The surface of the LexA repressor that this minibinder covers is made of an exposed strand edge, a neighboring patch of hydrophobic side chains bordered by a helix, and a loop near the end of the chain. Every structure and outcome described here is a computational prediction, and none comes from an assay.

The target sequence is: MEYSVEDARQMFNGRKQEQIRIINVRGDSMSGTIEPGDLLFVDISVQHFDGDGIYAFIYDDTSHVKRLQKMKDKLLVISDNPTYRPWEPIEKEEMNKIFVFGKVIGSMPQTYRKHG

The starting binder is: GIDQEKVLKKVMKKFRETKEKGEEFKLSLEVVGVKGGEELRVAVDLYIDKERLEKYTEEELENFLRRLLDIIEVLFQ

Predicted starting complex, target first:
């Protein structure tokens, strides 16, 4: 299950290089989905909430990689690692405190894997 | 395309220096390449914590980086 050039083509899907930034995950709050040390391919042309998904954003001067999900008047901030407490939902009037850096379109494990 | 060997040499040099110091690895770089006669850039931020850095051999990290650069090169085709 190694990344192939074809998987990369599908992930990028005609995006230009200027839309892509590659970063490492440092924390474990998304473990189960994205592990510490994984590389993230981030579409930095996405600078606001643009549908449910995983985002890189700044909130209260701190960088985060979390799952964002829209509820009618609120934005849920979800850590896929269940040992982390859920954030209080972000209310509509607090949305201006969120600065979306980009949307995560794929990830690459940093660890070499052996079969067997 | 991109000059993968130039990028690889830069990253591996930083890796060796960082590993000798026993520190965490942080490197921000732009992978520069040419597409259609134009010079283009992709921003890459690499981070490897201290514990993980100590576990990797040079060969393992080099192989990982070559795979990463193959993926990145898709953006320059």
């Amino acid at each position: 299950m190694e990344y192939s050039v074809e998987d990369a083509r599908q992930m990028f899907n005609g995006r230009k290089q200027e839309q892509i930034r590659i970063i490492n995950v440092r924390g474990d709050s998304m473990s189960g989905t994205i592990e510490p040390g994984d590389l993230l391919f981030v579409d930095i042309s996405v600078q606001h909430f643009d549908g449910d998904g995983i985002y890189a954003f700044i909130y209260d001067d701190t960088s985060h990689v979390k799952r964002l999900q829209k509820m009618k008047d609120k934005l849920l901030v979800i850590s896929d690692n269940p040992t982390y407490r859920p954030w209080e939902p972000i209310e509509k009037e607090e949305m201006n405190k969120i600065f979306v850096f980009g949307k995560v379109i794929g990830s690459m494990p940093q660890t070499y894997r052996k079969h067997g | 395309g991109i000059d993968q060997e130039k990028v690889l040499k830069k990253v591996m040099k930083k890796f060796r220096e960082t590993k000798e110091k026993g520190e965490e690895f942080k490197l921000s770089l732009e992978v520069v390449g040419v597409k259609g006669g134009e010079e283009l850039r992709v921003a890459v931020d690499l981070y490897i914590d201290k514990e993980r850095l100590e576990k990797y051999t040079e060969e393992e990290l080099e192989n990982f980086l070559r795979r990463l650069l193959d993926i990145i090169e898709v953006l320059f085709q």

The binder's second strand pairs with the target's backbone at Ile22. Its third helix lies across target Phe12, Leu39, Phe41 and Met108, while its second helix and the following loop approach target Pro36 and Gln110. Each variant is made from the best design so far and compared with it, and substitutions are always in the binder.

We begin with Val44Asp, in the second strand, where valine rests against target Ile22. The substitution is expected to hurt. The variant cannot be placed reliably on the target, plausibly because a charge is costly to bury beside an isoleucine.

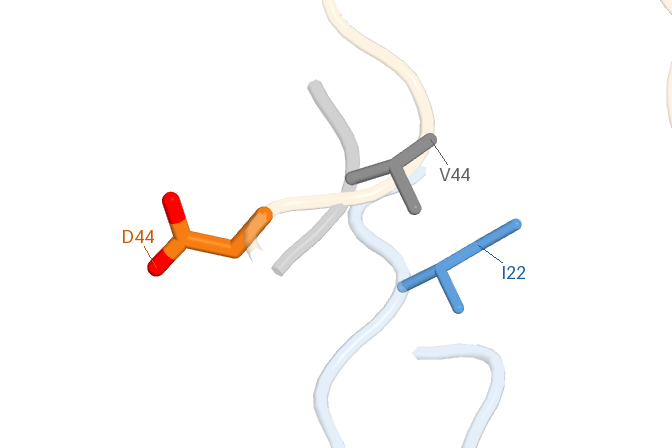
Val44Asp beside target Ile22, with the old side chain gray, the new one orange and target residues blue. These views use one predicted model apiece and draw its polar contacts as dashes; only those that persist from model to model count as bonds in the text.

Arg67Lys alters a third-helix arginine that forms a salt bridge with target Glu2. The modelled interface holds about level. Lysine only grazes target Met108, which suggests that the salt bridge contributes little.

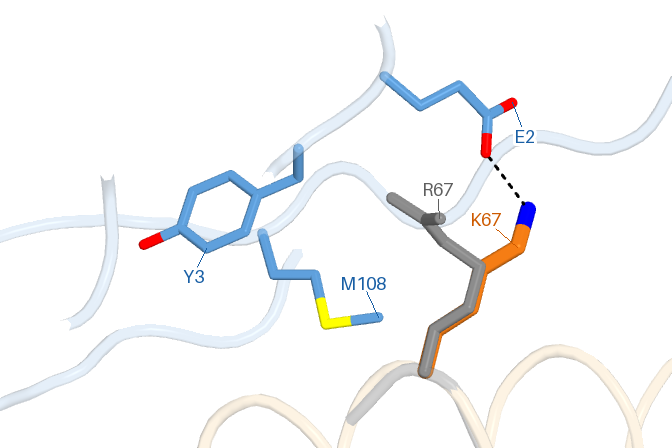
Arg67Lys with target Glu2, Tyr3 and Met108.

Phe64Val/Ile71Trp changes two residues on that helix. Phe64 covers target Leu39, Met108 and Gln110, and Ile71 sits among target Ala8, Phe12, Phe41 and Met108. Together the substitutions are expected to hurt. The binder shifts, valine keeps only Gln110, and tryptophan meets target Ile20, Ile22, Phe41 and Ile105. Either lost packing or added bulk could be responsible.

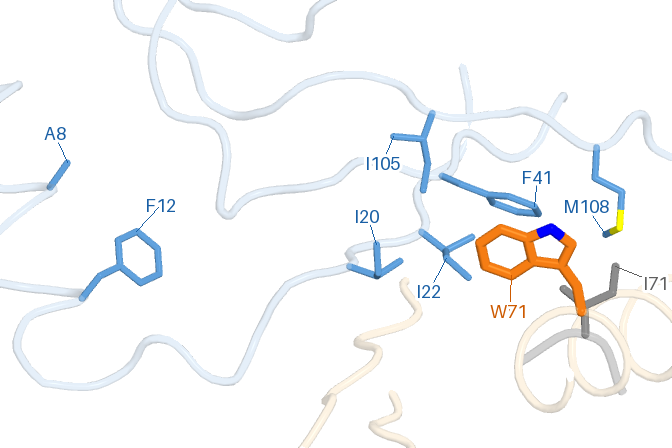
Ile71Trp among target Phe12, Ile20, Ile22, Phe41 and Ile105.

Tyr56Ala removes a loop tyrosine that leans on target Gln110 and hydrogen-bonds to its backbone. Little difference is expected. Alanine merely brushes target Tyr112, while binder Leu75 and Phe76 gain contacts with target Gln17, perhaps offsetting the loss.

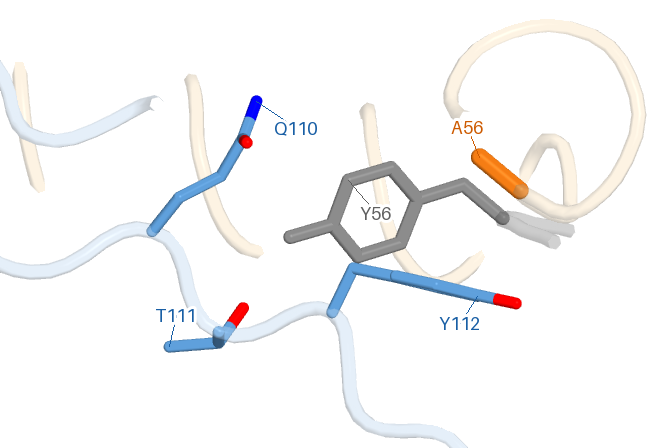
Tyr56Ala near target Gln110, Thr111 and Tyr112.

Leu75Tyr takes us to the end of the third helix, where leucine nestles against target Phe12, Gln17 and Ile20. The modelled interface deteriorates. Tyrosine keeps Phe12 and Ile20 and hydrogen-bonds to the backbone of target Glu18, but its long, flat side chain probably fits less well than a branched aliphatic one.

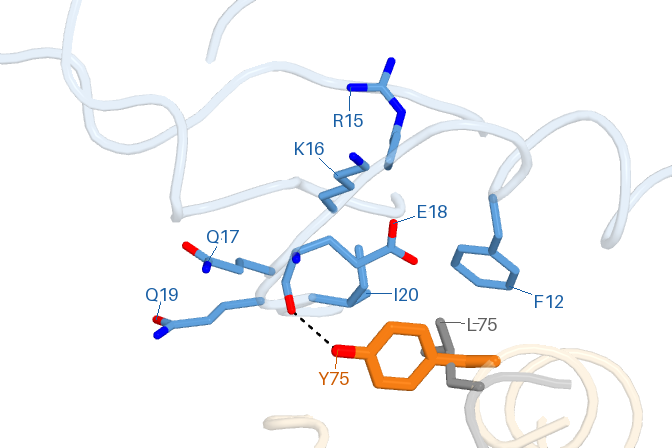
Leu75Tyr with target Phe12, Gln17, Glu18 and Ile20.

Leu75Gln offers the same three target residues an amide of roughly leucine's size. This is expected to hurt badly. No dependable binding arrangement emerges, suggesting that the site needs hydrophobic character as well as suitable size.

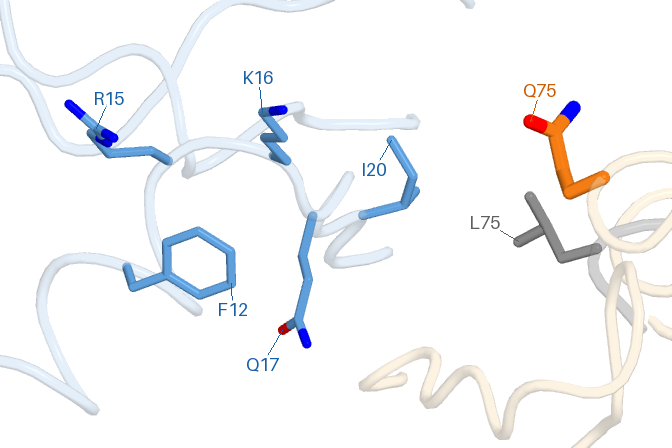
Leu75Gln with target Phe12, Gln17 and Ile20.

Gln77Glu changes the binder's terminal residue, which has no lasting contact with the target. The modelled interface improves, and the substitution is carried forward. Glutamate forms a salt bridge with target Arg9, likely anchoring the end of the helix, where binder Leu75 and Phe76 also gain contacts with target Gln17.

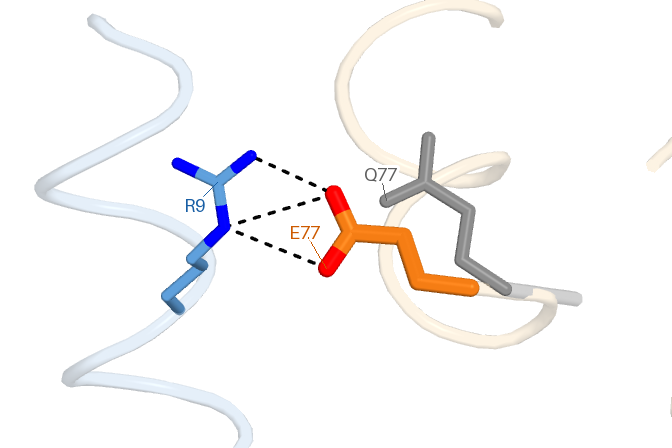
Gln77Glu beside target Arg9.

Tyr47Arg replaces a second-strand tyrosine that lies against target Asn24 and Arg26, its backbone hydrogen-bonded to Asn24. Here the modelled interface deteriorates sharply. The backbone bond survives, but packing against Asn24 goes, and the new positive charge sits close to Arg26, which probably repels it.

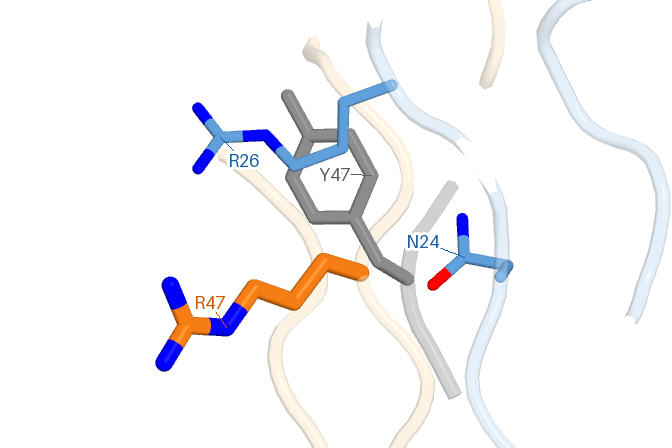
Tyr47Arg with target Asn24 and Arg26.

Lys55Arg/Leu75His changes a second-helix lysine that skims target Tyr112, along with the leucine against target Phe12, Gln17 and Ile20. The pair is expected to hurt greatly, and the binder's position becomes uncertain. Polar histidine is the likelier cause, given the other substitutions at 75, although this variant cannot separate the two.

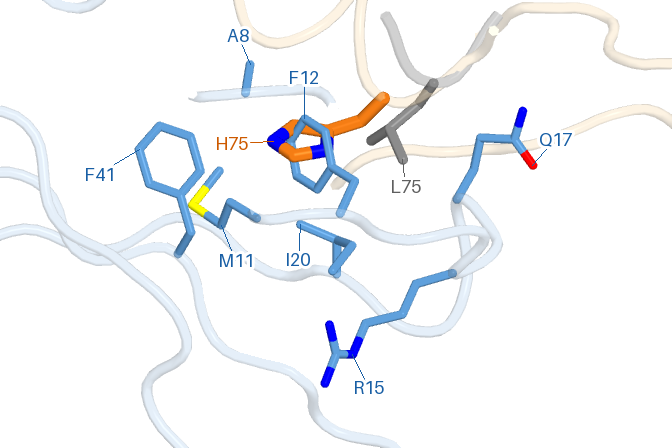
Leu75His near target Phe12, Gln17 and Ile20, with the variant laid onto the earlier design's pose.

Phe64Tyr adds a hydroxyl to the ring covering target Leu39, Met108 and Gln110. It is expected to help, and joins Glu77 in the best design so far. Tyrosine touches the same residues, so the contacts do not explain the gain, though a polar tip may suit the edge of a hydrophobic patch.

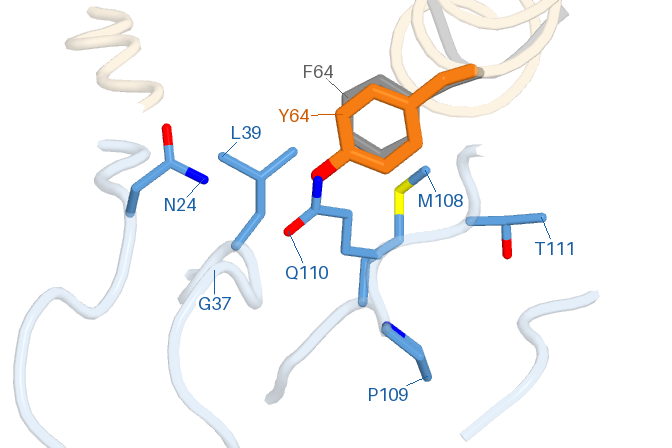
Phe64Tyr with target Leu39, Met108 and Gln110.

Leu68Val shortens a third-helix residue that now reaches target Ile22, Leu39, Phe41 and Met108. The modelled interface deteriorates. Valine retains only Leu39 and Met108, and binder Tyr64 loses its own contact with Leu39. The smaller side chain apparently leaves the center of the patch underfilled.

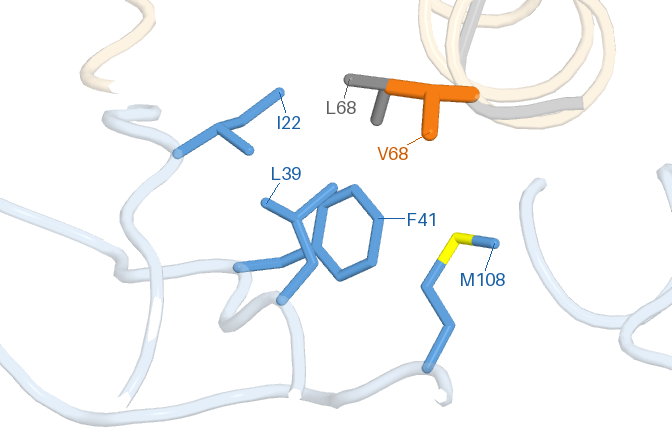
Leu68Val among target Ile22, Leu39, Phe41 and Met108.

Leu61Tyr/Glu77Gln changes a third-helix leucine with no steady target partner and the glutamate paired with target Arg9. The modelled interface is about as good as before, so neither is kept. The salt bridge disappears and Tyr61 finds no stable contact, but binder Tyr64 gains a hydrogen bond to the backbone of target Met108. A loss and a gain may be cancelling.

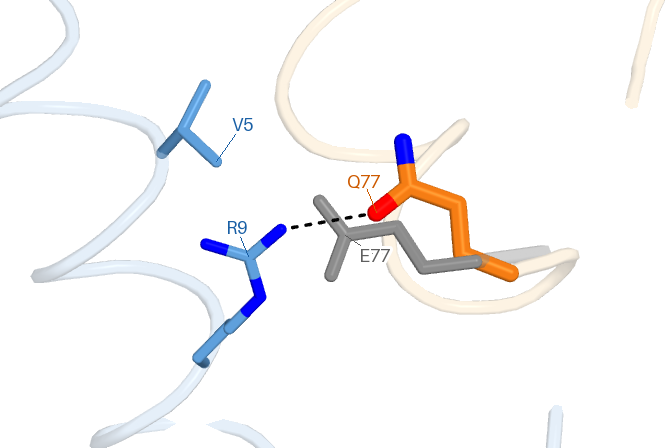
Glu77Gln near target Val5 and Arg9.

In Val42Tyr/Arg67Gln, the old second-strand valine touches target Gln17, and the old arginine by now only grazes target Met108 and Thr111. A large deterioration of the modelled interface follows. Tyrosine adds contacts with target Ile20 and Ile22, and glutamine meets target Glu2 and Met108. However, binder Ala43 loses its backbone hydrogen bond to Ile22 and binder Val44 its packing there, so disrupted strand pairing is a plausible cause.

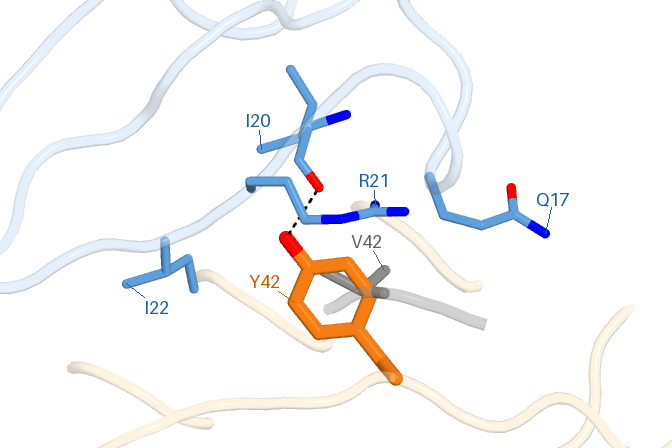
Val42Tyr with target Gln17, Ile20, Arg21 and Ile22.

Asp45Trp/Tyr64His replaces the strand aspartate that forms a salt bridge with target Arg21 and contacts target Ile22 and Ile23, plus the ring over target Leu39, Met108 and Gln110. This combination is expected to hurt. Histidine keeps the ring's partners, and tryptophan spreads over target Arg21, Ile23 and Phe101. The missing salt bridge, the smaller and more polar ring at 64, or both may account for it.

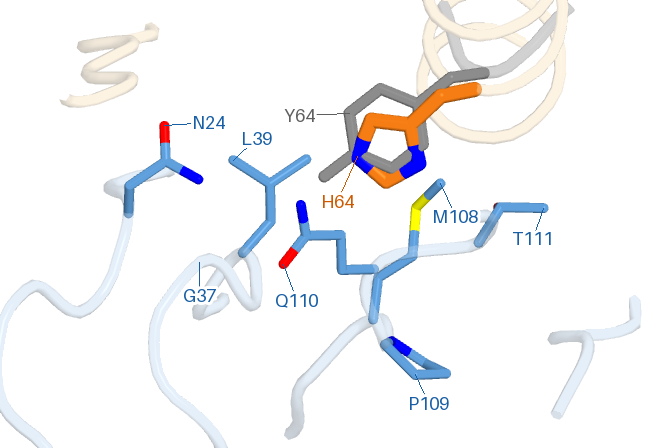
Tyr64His with target Leu39, Met108 and Gln110.

Arg41Pro/Leu61Tyr alters a second-strand arginine in glancing contact with target Gln17 and Glu18, and the leucine that lacks a steady partner. The modelled interface improves, and both are carried forward. The new residues hardly reach the target, proline at Gln17 and tyrosine at Gln110, so the effect is probably indirect. Although some contacts are lost, binder Leu46 meets target Leu39, binder Arg52 meets target Tyr112, and binder Tyr64 hydrogen-bonds to the backbone of target Met108.

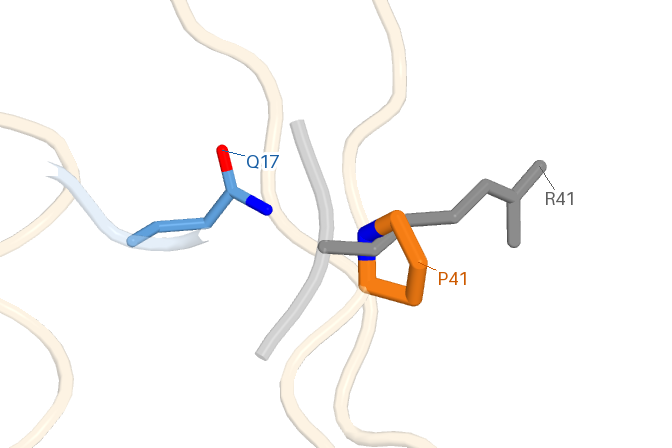
Arg41Pro beside target Gln17.

Leu68Ile moves the branch point of the side chain lying on target Leu39, Phe41 and Met108. The change is expected to hurt. Like valine, isoleucine misses Phe41, which suggests that leucine's reach matters more than its volume. Both replacements also branch next to the backbone, a shape that helices accommodate less readily.

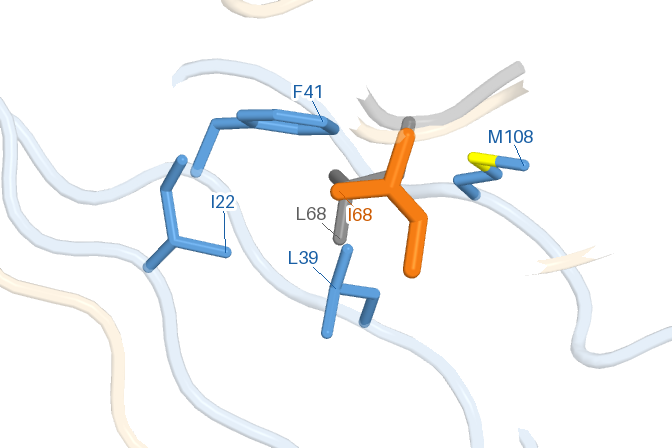
Leu68Ile among target Ile22, Leu39, Phe41 and Met108.

Val74Lys puts a positive charge where a third-helix valine meets target Ala8, Arg9 and Phe12. The modelled interface deteriorates. Lysine keeps those neighbors and adds target Val5, but a flexible, charged side chain is probably a poor match for this largely nonpolar contact.

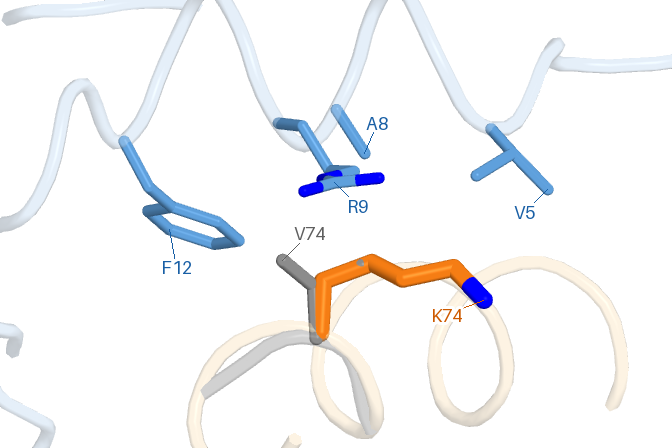
Val74Lys with target Val5, Ala8, Arg9 and Phe12.

Val74Glu presents the opposite charge to the same valine's partners. It too is expected to hurt, even though glutamate forms a salt bridge with target Arg9 and touches target Val5, Ala8 and Phe12. Since neither charge is favored, compact hydrophobic packing seems to be what counts here.

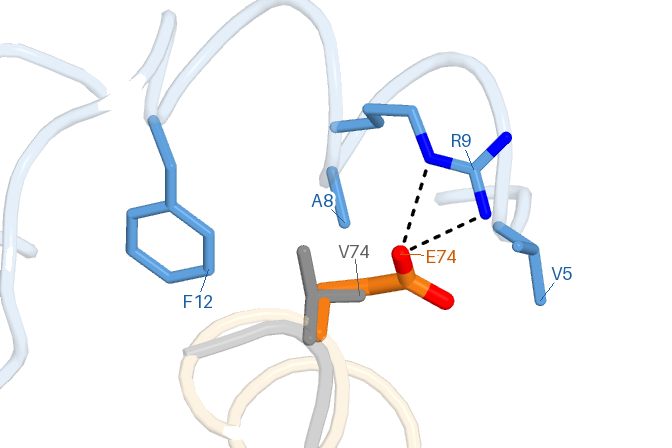
Val74Glu with target Val5, Ala8, Arg9 and Phe12.

Pro41Ile/Tyr64Leu replaces the proline that brushes target Gln17 and the tyrosine spanning target Leu39, Met108, Pro109 and Gln110. The modelled interface deteriorates severely. The binder shifts, isoleucine just reaches target Glu18, and leucine keeps only Met108 and Gln110, without the hydrogen bond. Losing the ring is a plausible cause, but losing proline's backbone constraint may contribute.

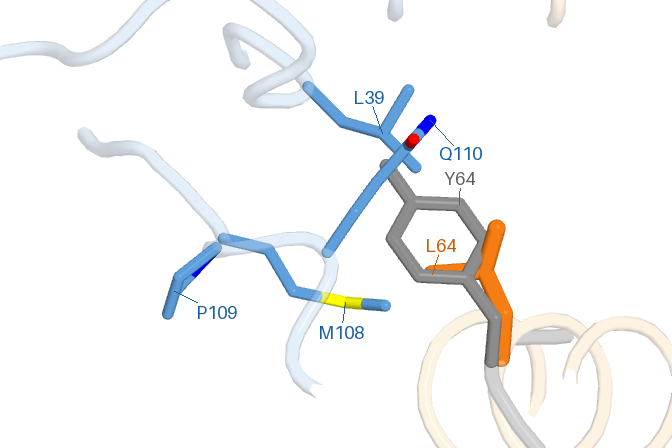
Tyr64Leu near target Leu39, Met108, Pro109 and Gln110, with the old binder laid onto the new pose.

The best design overall carries Arg41Pro/Leu61Tyr/Phe64Tyr/Gln77Glu. Its modelled interface is greatly improved over the start and is predicted with confidence.

Its sequence is: GIDQEKVLKKVMKKFRETKEKGEEFKLSLEVVGVKGGEELPVAVDLYIDKERLEKYTEEEYENYLRRLLDIIEVLFE

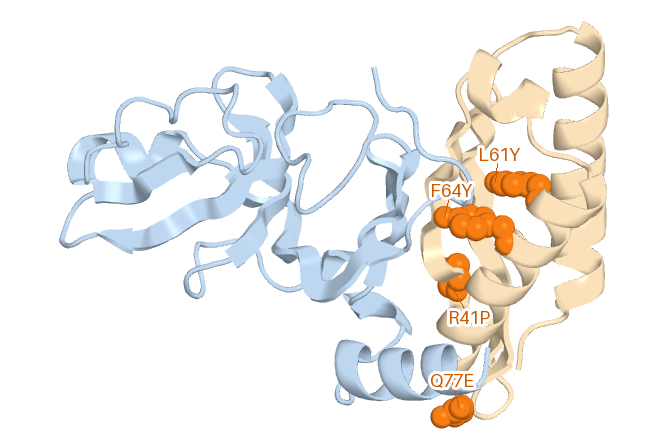
The whole final complex, with the target pale blue, the binder pale orange and side chains that differ from the start as orange spheres.

What, then, does this surface of LexA want? The predictions favor a binder helix with a closely fitted hydrophobic face: leucine at 68 to reach target Phe41, and valine at 74 and leucine at 75 against target Phe12. Binder Ile71 sits in the same face, though it is never varied alone. Toward the edges, they favor tyrosine at 64 beside target Met108 and Gln110, and glutamate at 77 opposite target Arg9. Binder Pro41 and Tyr61 are favored as a pair, despite little direct contact.

Along the binder's strand, the predictions favor intact backbone pairing with target Ile22, a nonpolar valine at 44 and tyrosine at 47. Paired substitutions give weaker support for a small residue at 42 and an aspartate at 45 facing target Arg21. They disfavor aspartate at 44, either charge at 74, polar or bulkier replacements at 75, branching next to the backbone at 68, and a positive charge at 47 beside target Arg26. An added hydrogen bond or salt bridge is not expected to make up for spoiling the hydrophobic fit.